Target, a DUF5615 family PIN-like protein from Cytophagales: MIVADESLNANFTHELRKLGYEIYAIQESDAGISDKEVIEISKRLGSILITEDKDFGEWIFSHHIKDLSVIFLRYEKKYFEKVLNALIDSLNQIDQEPDYQFITITKDKIRKRKL

Starting antibody Fv, numbered sequentially along each chain: VH: EVQLQQSGAELVKPGASVKLSCTASGFTIAVAFMHWVKQRPEQGLEWIGRIVPKIDDIKYDPKFQGKATITADTSSNTAYLQLSSLTSEDTAVYYCARGDVMDYWGQGTTLTVSS VL: DIVLTQSQKFMSTSVGDRVSVTCKASQNINYNLAWYQQKPGQSPKALIYSADVRYSGVPDRFTGSGSGTDFTLTISNVQSEDLAEYFCQQNAGSRYTFGGGTKLEIK

Folding the sequences together gives this model.
Amino acid sequence: MIVADESLNANFTHELRKLGYEIYAIQESDAGISDKEVIEISKRLGSILITEDKDFGEWIFSHHIKDLSVIFLRYEKKYFEKVLNALIDSLNQIDQEPDYQFITITKDKIRKRKL
Amino acid sequence: EVQLQQSGAELVKPGASVKLSCTASGFTIAVAFMHWVKQRPEQGLEWIGRIVPKIDDIKYDPKFQGKATITADTSSNTAYLQLSSLTSEDTAVYYCARGDVMDYWGQGTTLTVSS
Amino acid sequence: DIVLTQSQKFMSTSVGDRVSVTCKASQNINYNLAWYQQKPGQSPKALIYSADVRYSGVPDRFTGSGSGTDFTLTISNVQSEDLAEYFCQQNAGSRYTFGGGTKLEIK
Repeated sequence: MIVADESLNANFTHELRKLGYEIYAIQESDAGISDKEVIEISKRLGSILITEDKDFGEWIFSHHIKDLSVIFLRYEKKYFEKVLNALIDSLNQIDQEPDYQFITITKDKIRKRKL
Repeated sequence: EVQLQQSGAELVKPGASVKLSCTASGFTIAVAFMHWVKQRPEQGLEWIGRIVPKIDDIKYDPKFQGKATITADTSSNTAYLQLSSLTSEDTAVYYCARGDVMDYWGQGTTLTVSS
Repeated sequence: DIVLTQSQKFMSTSVGDRVSVTCKASQNINYNLAWYQQKPGQSPKALIYSADVRYSGVPDRFTGSGSGTDFTLTISNVQSEDLAEYFCQQNAGSRYTFGGGTKLEIK
């Protein structure tokens, strides 16, 4: 199960569902909850969290969160297809990794950091 | 293979309570959406609510708050629907379904509330 | 409170025809709409999710289309086994809702 933060563009949720991913979308289930609450849901579900909100990165590192894989997307809308393809690749790689990861995806690169 | 096996038909008196069960095989309910849906004869489908068992996250349609109680037992891989203060309006077929997009449905349980 | 309206309660068609079942949402739900088929005496079967994505095993004569507020299930080359009631359902909010259903009869 994937947790989609409220900041995530709904078109990503739509495309991931087409591929068979089950999505806990915060905008659908729990609109308006805090970043702390989103992180707790994601950890309790054993899920990968996808967000466009850079405050999650700040929150994870400042609070030493090491038990949640996070994919942070930073992109312009015209690059949606490139970022979607990179997102799918990153999801497949996290599935094969023993360690929790913090992944940043932009139009040009994927940056990974072990937590 | 995915299966949802629901408990057998129930005949109950008005004012009683009943607890219906839905046992999953081929997947764990712990990190899945598990839904309950009501259908009266010649009536449409009515969503009652759903649970995500691992986080005990339960949502109800307002129409069923106070009437329905949704629970789950992850050790037996079973979701439950309890209906209280039964009336003739509760006579229906009750379905369980799984997933954020309700991709698999149980066979249904017929509940008859009769004096 | 997202209300789904299926304005046609009953439709009649013939084998080989094309028929369209409509569903209108009371507000924008993007692509968060599914279609179900319920044959007499059976539980509902999932046909379409995310407005236009067929489930595995669903014949390609079933096509979902639309986004936002207006959605359509189209059945091309209707077969006798398509005799059923068809429901739309939304998952855009915390509470799921169903349309009232459309009964398709085959002459």

All structures and binding outcomes here were computed, with no affinity measurements behind them.

## Variant 1

Heavy D100E in CDR-H3, together with light S94N in CDR-L3, weakened predicted binding. Heavy D100 had formed a salt bridge with target R17 and hydrogen bonds with target E22 and I23, while light S94 had bonded backbone to backbone with target E28. The variant could not be placed reliably. Glutamate's extra length may have upset the polar network, but either replacement could have been responsible.

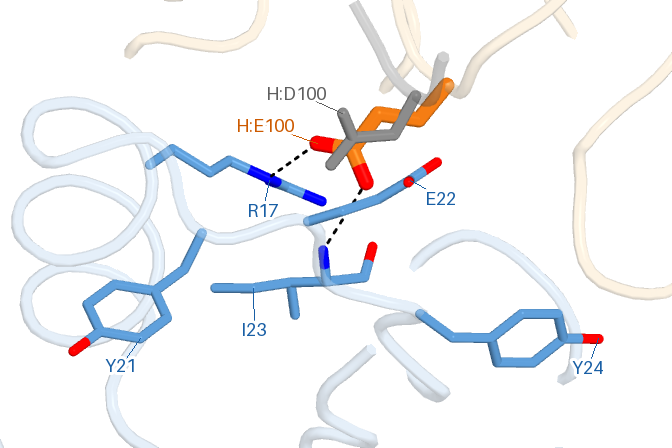
Heavy D100E near target R17, E22 and I23, with the old side chain gray, the new one orange and target residues blue. Only one of the repeated predictions is pictured each time, with dashes for its possible hydrogen bonds; some don't hold up in repeat predictions, and the text doesn't count them.

## Variant 2

With heavy G99Y in CDR-H3 and light Y31Q in CDR-L1, predicted binding was much weaker. Light Y31 had rested against target H14, and heavy G99 had grazed target E22. No dependable complex emerged, so the loss of aromatic packing was only a possible cause. The starting design remained the baseline.

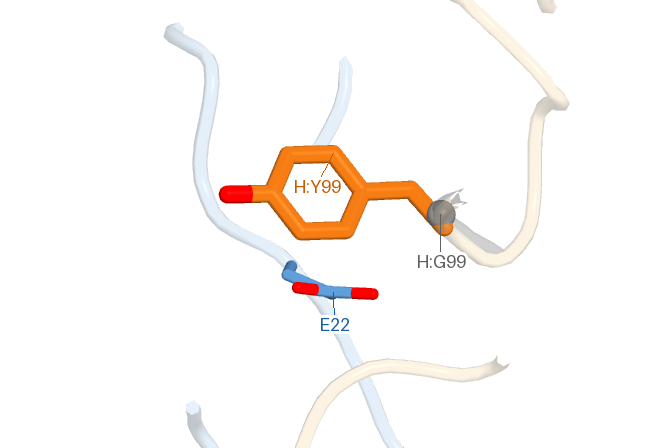
Heavy G99Y beside target E22, with the variant laid onto the baseline's pose.

## Variant 3

Heavy D57S in CDR-H2 strengthened predicted binding and became the baseline. Serine kept the hydrogen bond to target Y24 while removing a negative charge close to target D30. Relief of that repulsion probably outweighed the losses elsewhere: the heavy K59 salt bridge to target D30 and the light N32 hydrogen bond to target E28.

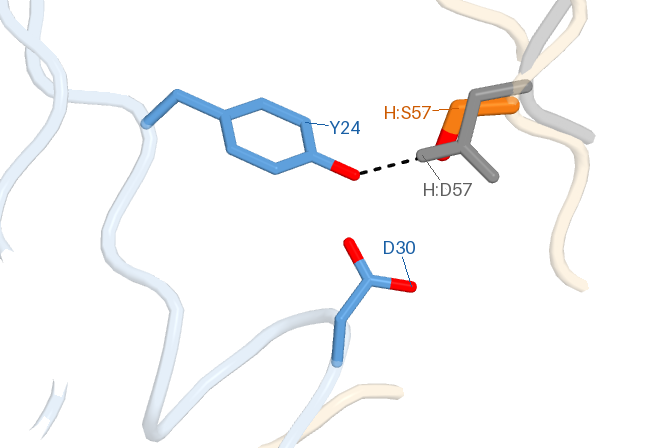
Heavy D57S with target Y24 and D30.

## Variant 4

Light V53A in CDR-L2 and light S94A gave stronger predicted binding, and both were kept. Light A53 still lay against target K18, while light A94 retained the backbone bond to target E28 and added packing against target S29.

Light D52 gained a salt bridge to target K18, and the heavy K59 and light N32 interactions returned, although heavy F33 lost its packing against target E22. The smaller side chains may have let the loops settle better, but their contributions were not separated.

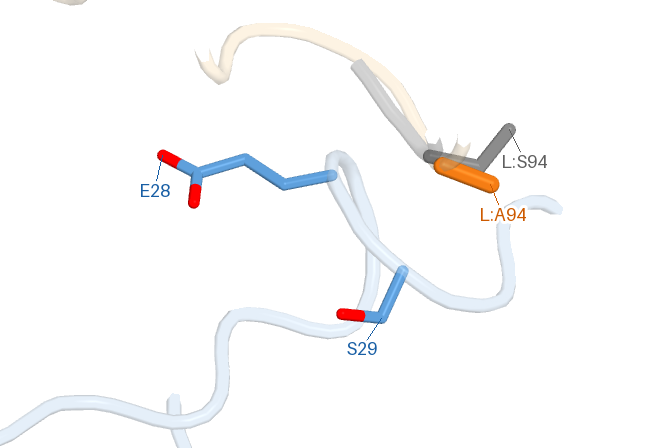
Light S94A with target E28 and S29.

## Variant 5

Pairing heavy K54E in CDR-H2 with light D52H in CDR-L2 made predicted binding weaker. Heavy E54 kept a backbone hydrogen bond to target R44 and added packing and a salt bridge there. However, light H52 lost the salt bridge to target K18, and the links from heavy K59 to target D30 and light N32 to target E28 disappeared. The new charge pair apparently did not repay those losses.

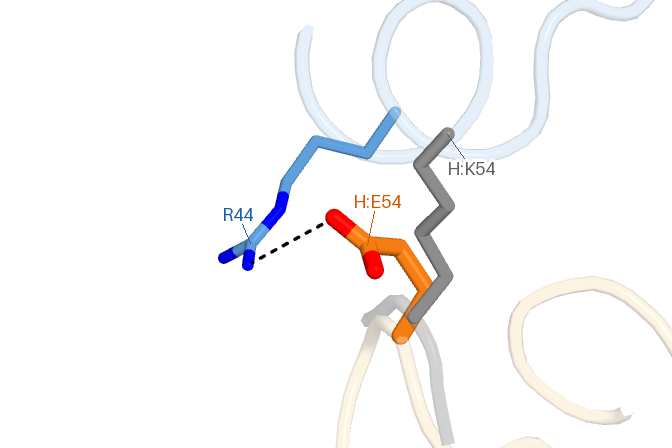
Heavy K54E beside target R44.

## Variant 6

Heavy S57R and light S50I, the latter in CDR-L2, left predicted binding far weaker. The serines had hydrogen-bonded to target Y24 and H14, respectively. Arginine may have crowded its site, or branched, nonpolar isoleucine may have suited its surroundings poorly, but the modelled complex was too uncertain to tell.

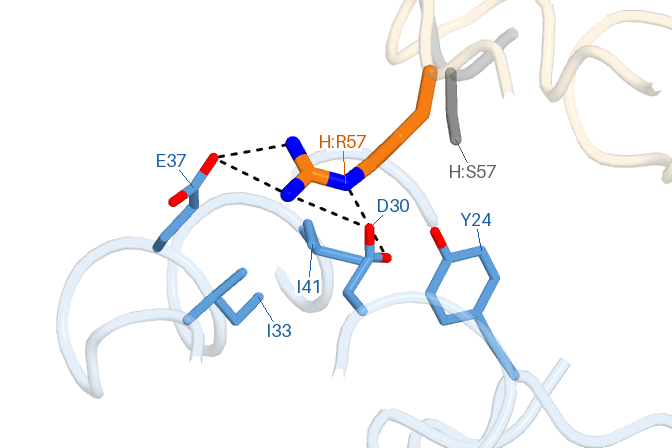
Heavy S57R among target Y24, D30, E37 and I41.

## Variant 7

For heavy I55L in CDR-H2 with light Y31N, predicted binding was much weaker than the baseline's. Heavy I55 had nestled among target Y24, I41, R44 and L45, a patch where leucine's different branching might fit less well. Light Y31N also removed the ring that met target H14. No trustworthy structure was available to distinguish these explanations.

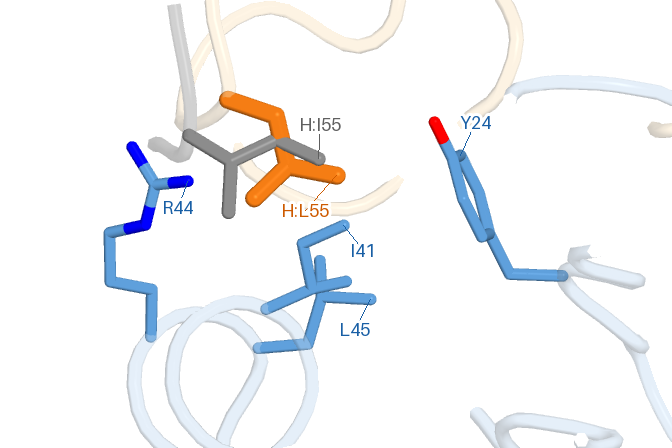
Heavy I55L with target Y24, I41, R44 and L45.

## Variant 8

On its own, light G93F in CDR-L3 weakened predicted binding. Like glycine, phenylalanine only brushed target E28, and light N32 lost its hydrogen bond to that residue. The ring seemed to disturb nearby geometry without supplying useful packing.

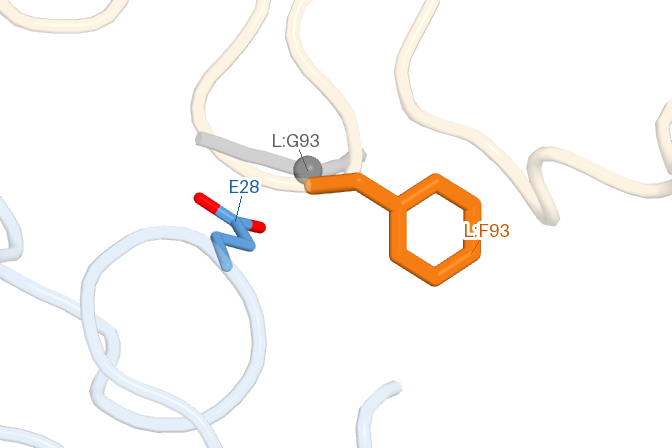
Light G93F near target E28.

## Variant 9

Light Y55R in CDR-L2 and light R95I in CDR-L3 produced stronger predicted binding and were carried forward. Neither position contacted the target consistently, before or after. Light Y49 lost a hydrogen bond to target R17 and packing against target K18, and light A94 lost packing against target S29. The contacts did not explain the gain.

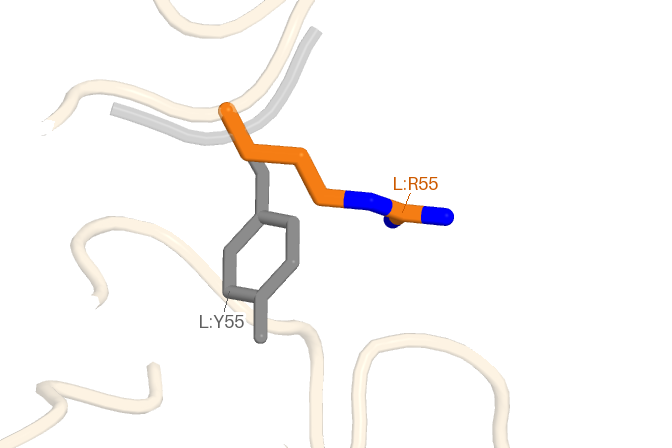
Light Y55R, with no target residue close enough to be drawn.

## Variant 10

The single replacement light A94D made predicted binding much weaker. Alanine had shared a backbone hydrogen bond with target E28, whereas the aspartate variant had no reliable placement. Repulsion was a plausible cause, since the new carboxylate would have approached acidic target E28 and D30.

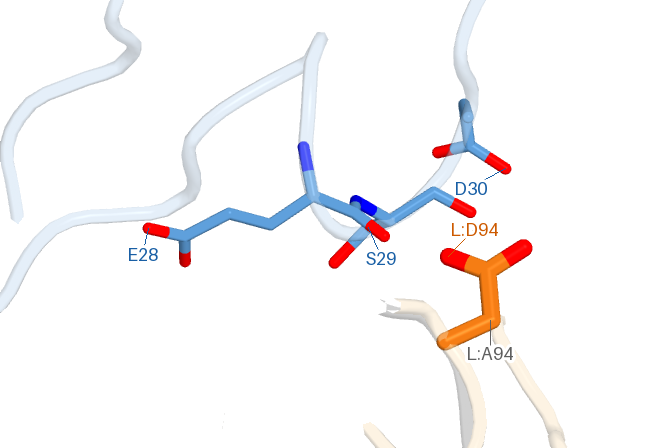
Light A94D laid onto the baseline's pose, near target E28, S29 and D30.

## Variant 11

Combining the reversion heavy S57D with heavy G99R left predicted binding about the same, so the baseline stood. Heavy D57 still bonded to target Y24 but again put a negative charge near target D30. Heavy R99 reached farther than glycine, hydrogen-bonding to the backbone of target G20 and Y21 and lying against target E22. Those gains may have offset the repulsion, though neighbouring contacts also rearranged.

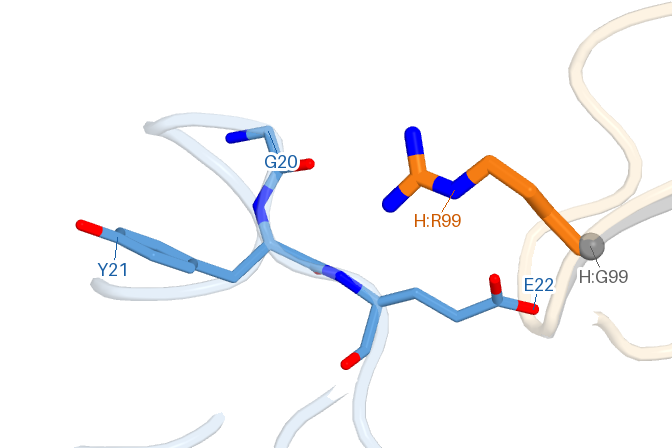
Heavy G99R with target G20, Y21 and E22.

## Variant 12

Light Y31E, with light N91I in CDR-L3, greatly weakened predicted binding. Light E31 still met target H14, but light I91 lost asparagine's faint contact with target R17 and E28, and the antibody shifted on the target. Polar links from heavy K59 to target D30, light N32 to target E28 and the light S50 backbone to target H14 were lost. Either replacement might have caused the shift.

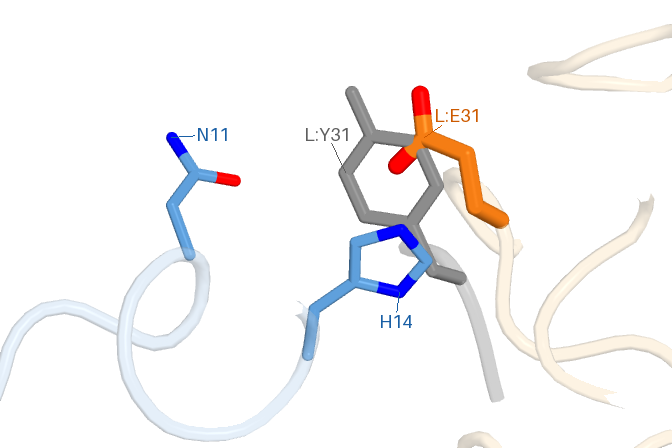
Light Y31E near target N11 and H14.

## Variant 13

With heavy A32S in CDR-H1 and heavy V101T in CDR-H3, predicted binding was stronger, and both entered the baseline. Each added a hydroxyl with little change in size. Heavy S32 skimmed target M1 and now E22, while heavy T101 stayed at the fringe of target R17. The benefit may have been indirect, as light Y49 gained packing against target R17 and hydrogen bonds to the backbone of target R17 and K18.

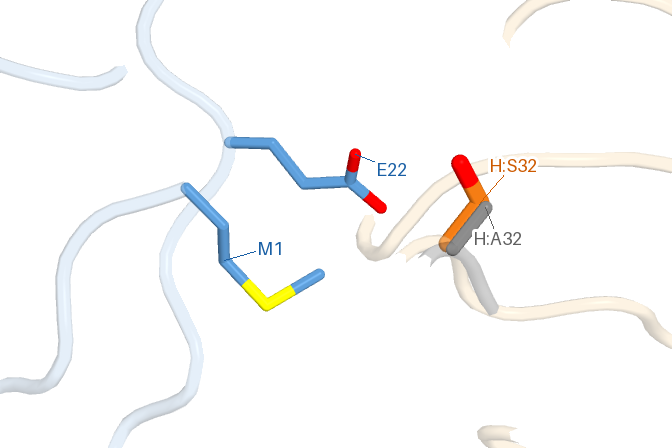
Heavy A32S with target M1 and E22.

## Variant 14

Light S50D and light D52N together gave weaker predicted binding. Light D50 kept a hydrogen bond to target H14 and added packing against target H14 and R17, but lost serine's backbone bond. Neutral light N52 gave up the salt bridge to target K18. Moving the negative charge along CDR-L2 apparently failed to replace that pairing.

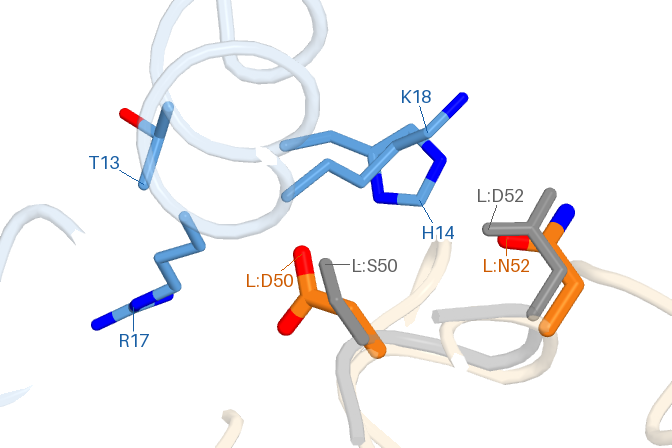
Light S50D and D52N with target H14, R17 and K18.

## Variant 15

Light S50Q with light N91Y strengthened predicted binding and formed the new baseline. Light Q50 hydrogen-bonded to target H14 and, though it lost serine's backbone bond, extended along target R17 and K18. Light Y91 lay against target R17, which asparagine had scarcely reached, while light Y49 let go of that residue. Aromatic rings pair well with arginine, and the larger side chains together probably covered this helix better.

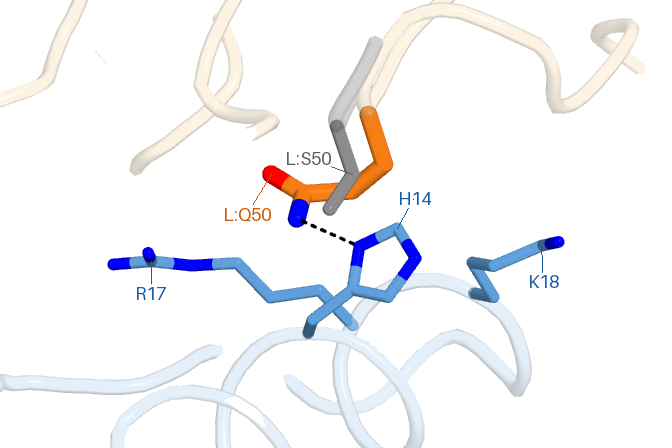
Light S50Q with target H14, R17 and K18.

## Variant 16

Introducing light A92V and light A94I into CDR-L3 weakened predicted binding. Light V92 pressed more closely against target E28, but light I94 and light N32 no longer hydrogen-bonded to it. The branched side chains may have pushed the loop out of its bonding geometry.

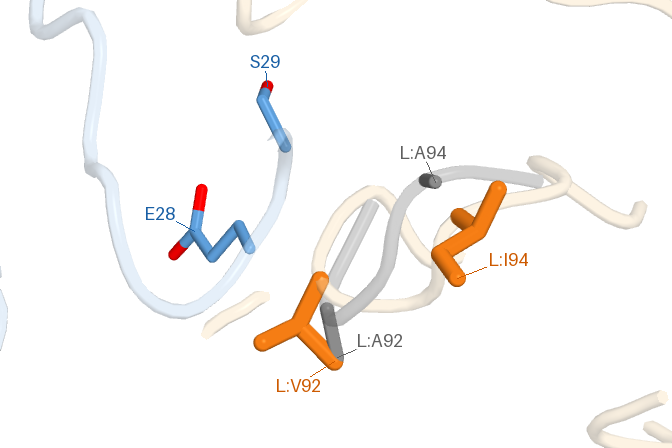
Light A92V and A94I with target E28 and S29.

## The resulting design

The best design was variant 15, with far stronger predicted binding than the start. It carried heavy A32S, D57S and V101T, and light S50Q, V53A, Y55R, N91Y, S94A and R95I.

Final sequence: VH: EVQLQQSGAELVKPGASVKLSCTASGFTIAVSFMHWVKQRPEQGLEWIGRIVPKIDSIKYDPKFQGKATITADTSSNTAYLQLSSLTSEDTAVYYCARGDTMDYWGQGTTLTVSS VL: DIVLTQSQKFMSTSVGDRVSVTCKASQNINYNLAWYQQKPGQSPKALIYQADARRSGVPDRFTGSGSGTDFTLTISNVQSEDLAEYFCQQYAGAIYTFGGGTKLEIK

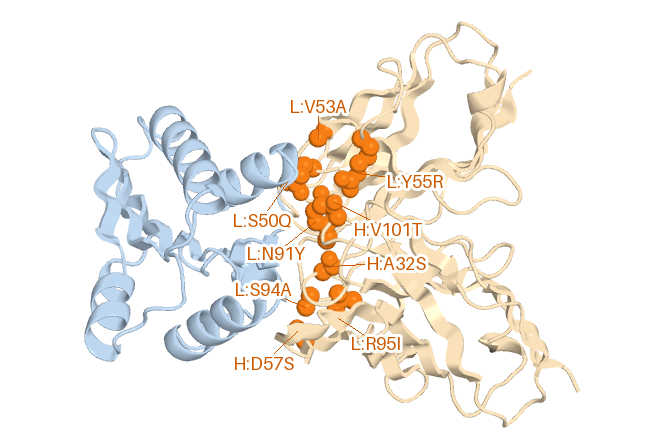
The whole final complex, with the target pale blue, the binder pale orange and side chains that differ from the start as orange spheres.

On the heavy chain, the predictions favored a design with nonpolar V31, F33, V52 and I55 covering the patch around target Y24 and L45. Heavy D100 paired with target R17, while basic heavy R50 and K59 engaged target S29 and D30. Small, neutral serine was preferred to aspartate at heavy 57, the only gain traced to a single replacement.

Along the target helix bearing H14, R17 and K18, the predictions favored aromatic light Y31, Y49 and Y91, polar light Q50, acidic light D52 and small light A53. Every variant replacing light Y31 or D52 had weaker predicted binding, although each also carried another replacement.

At target E28, the predictions favored hydrogen bonds from light N32 and from the backbone of a small residue at light 94. They argued against added bulk at light 92 to 94, and against acidic side chains facing target E28 and D30.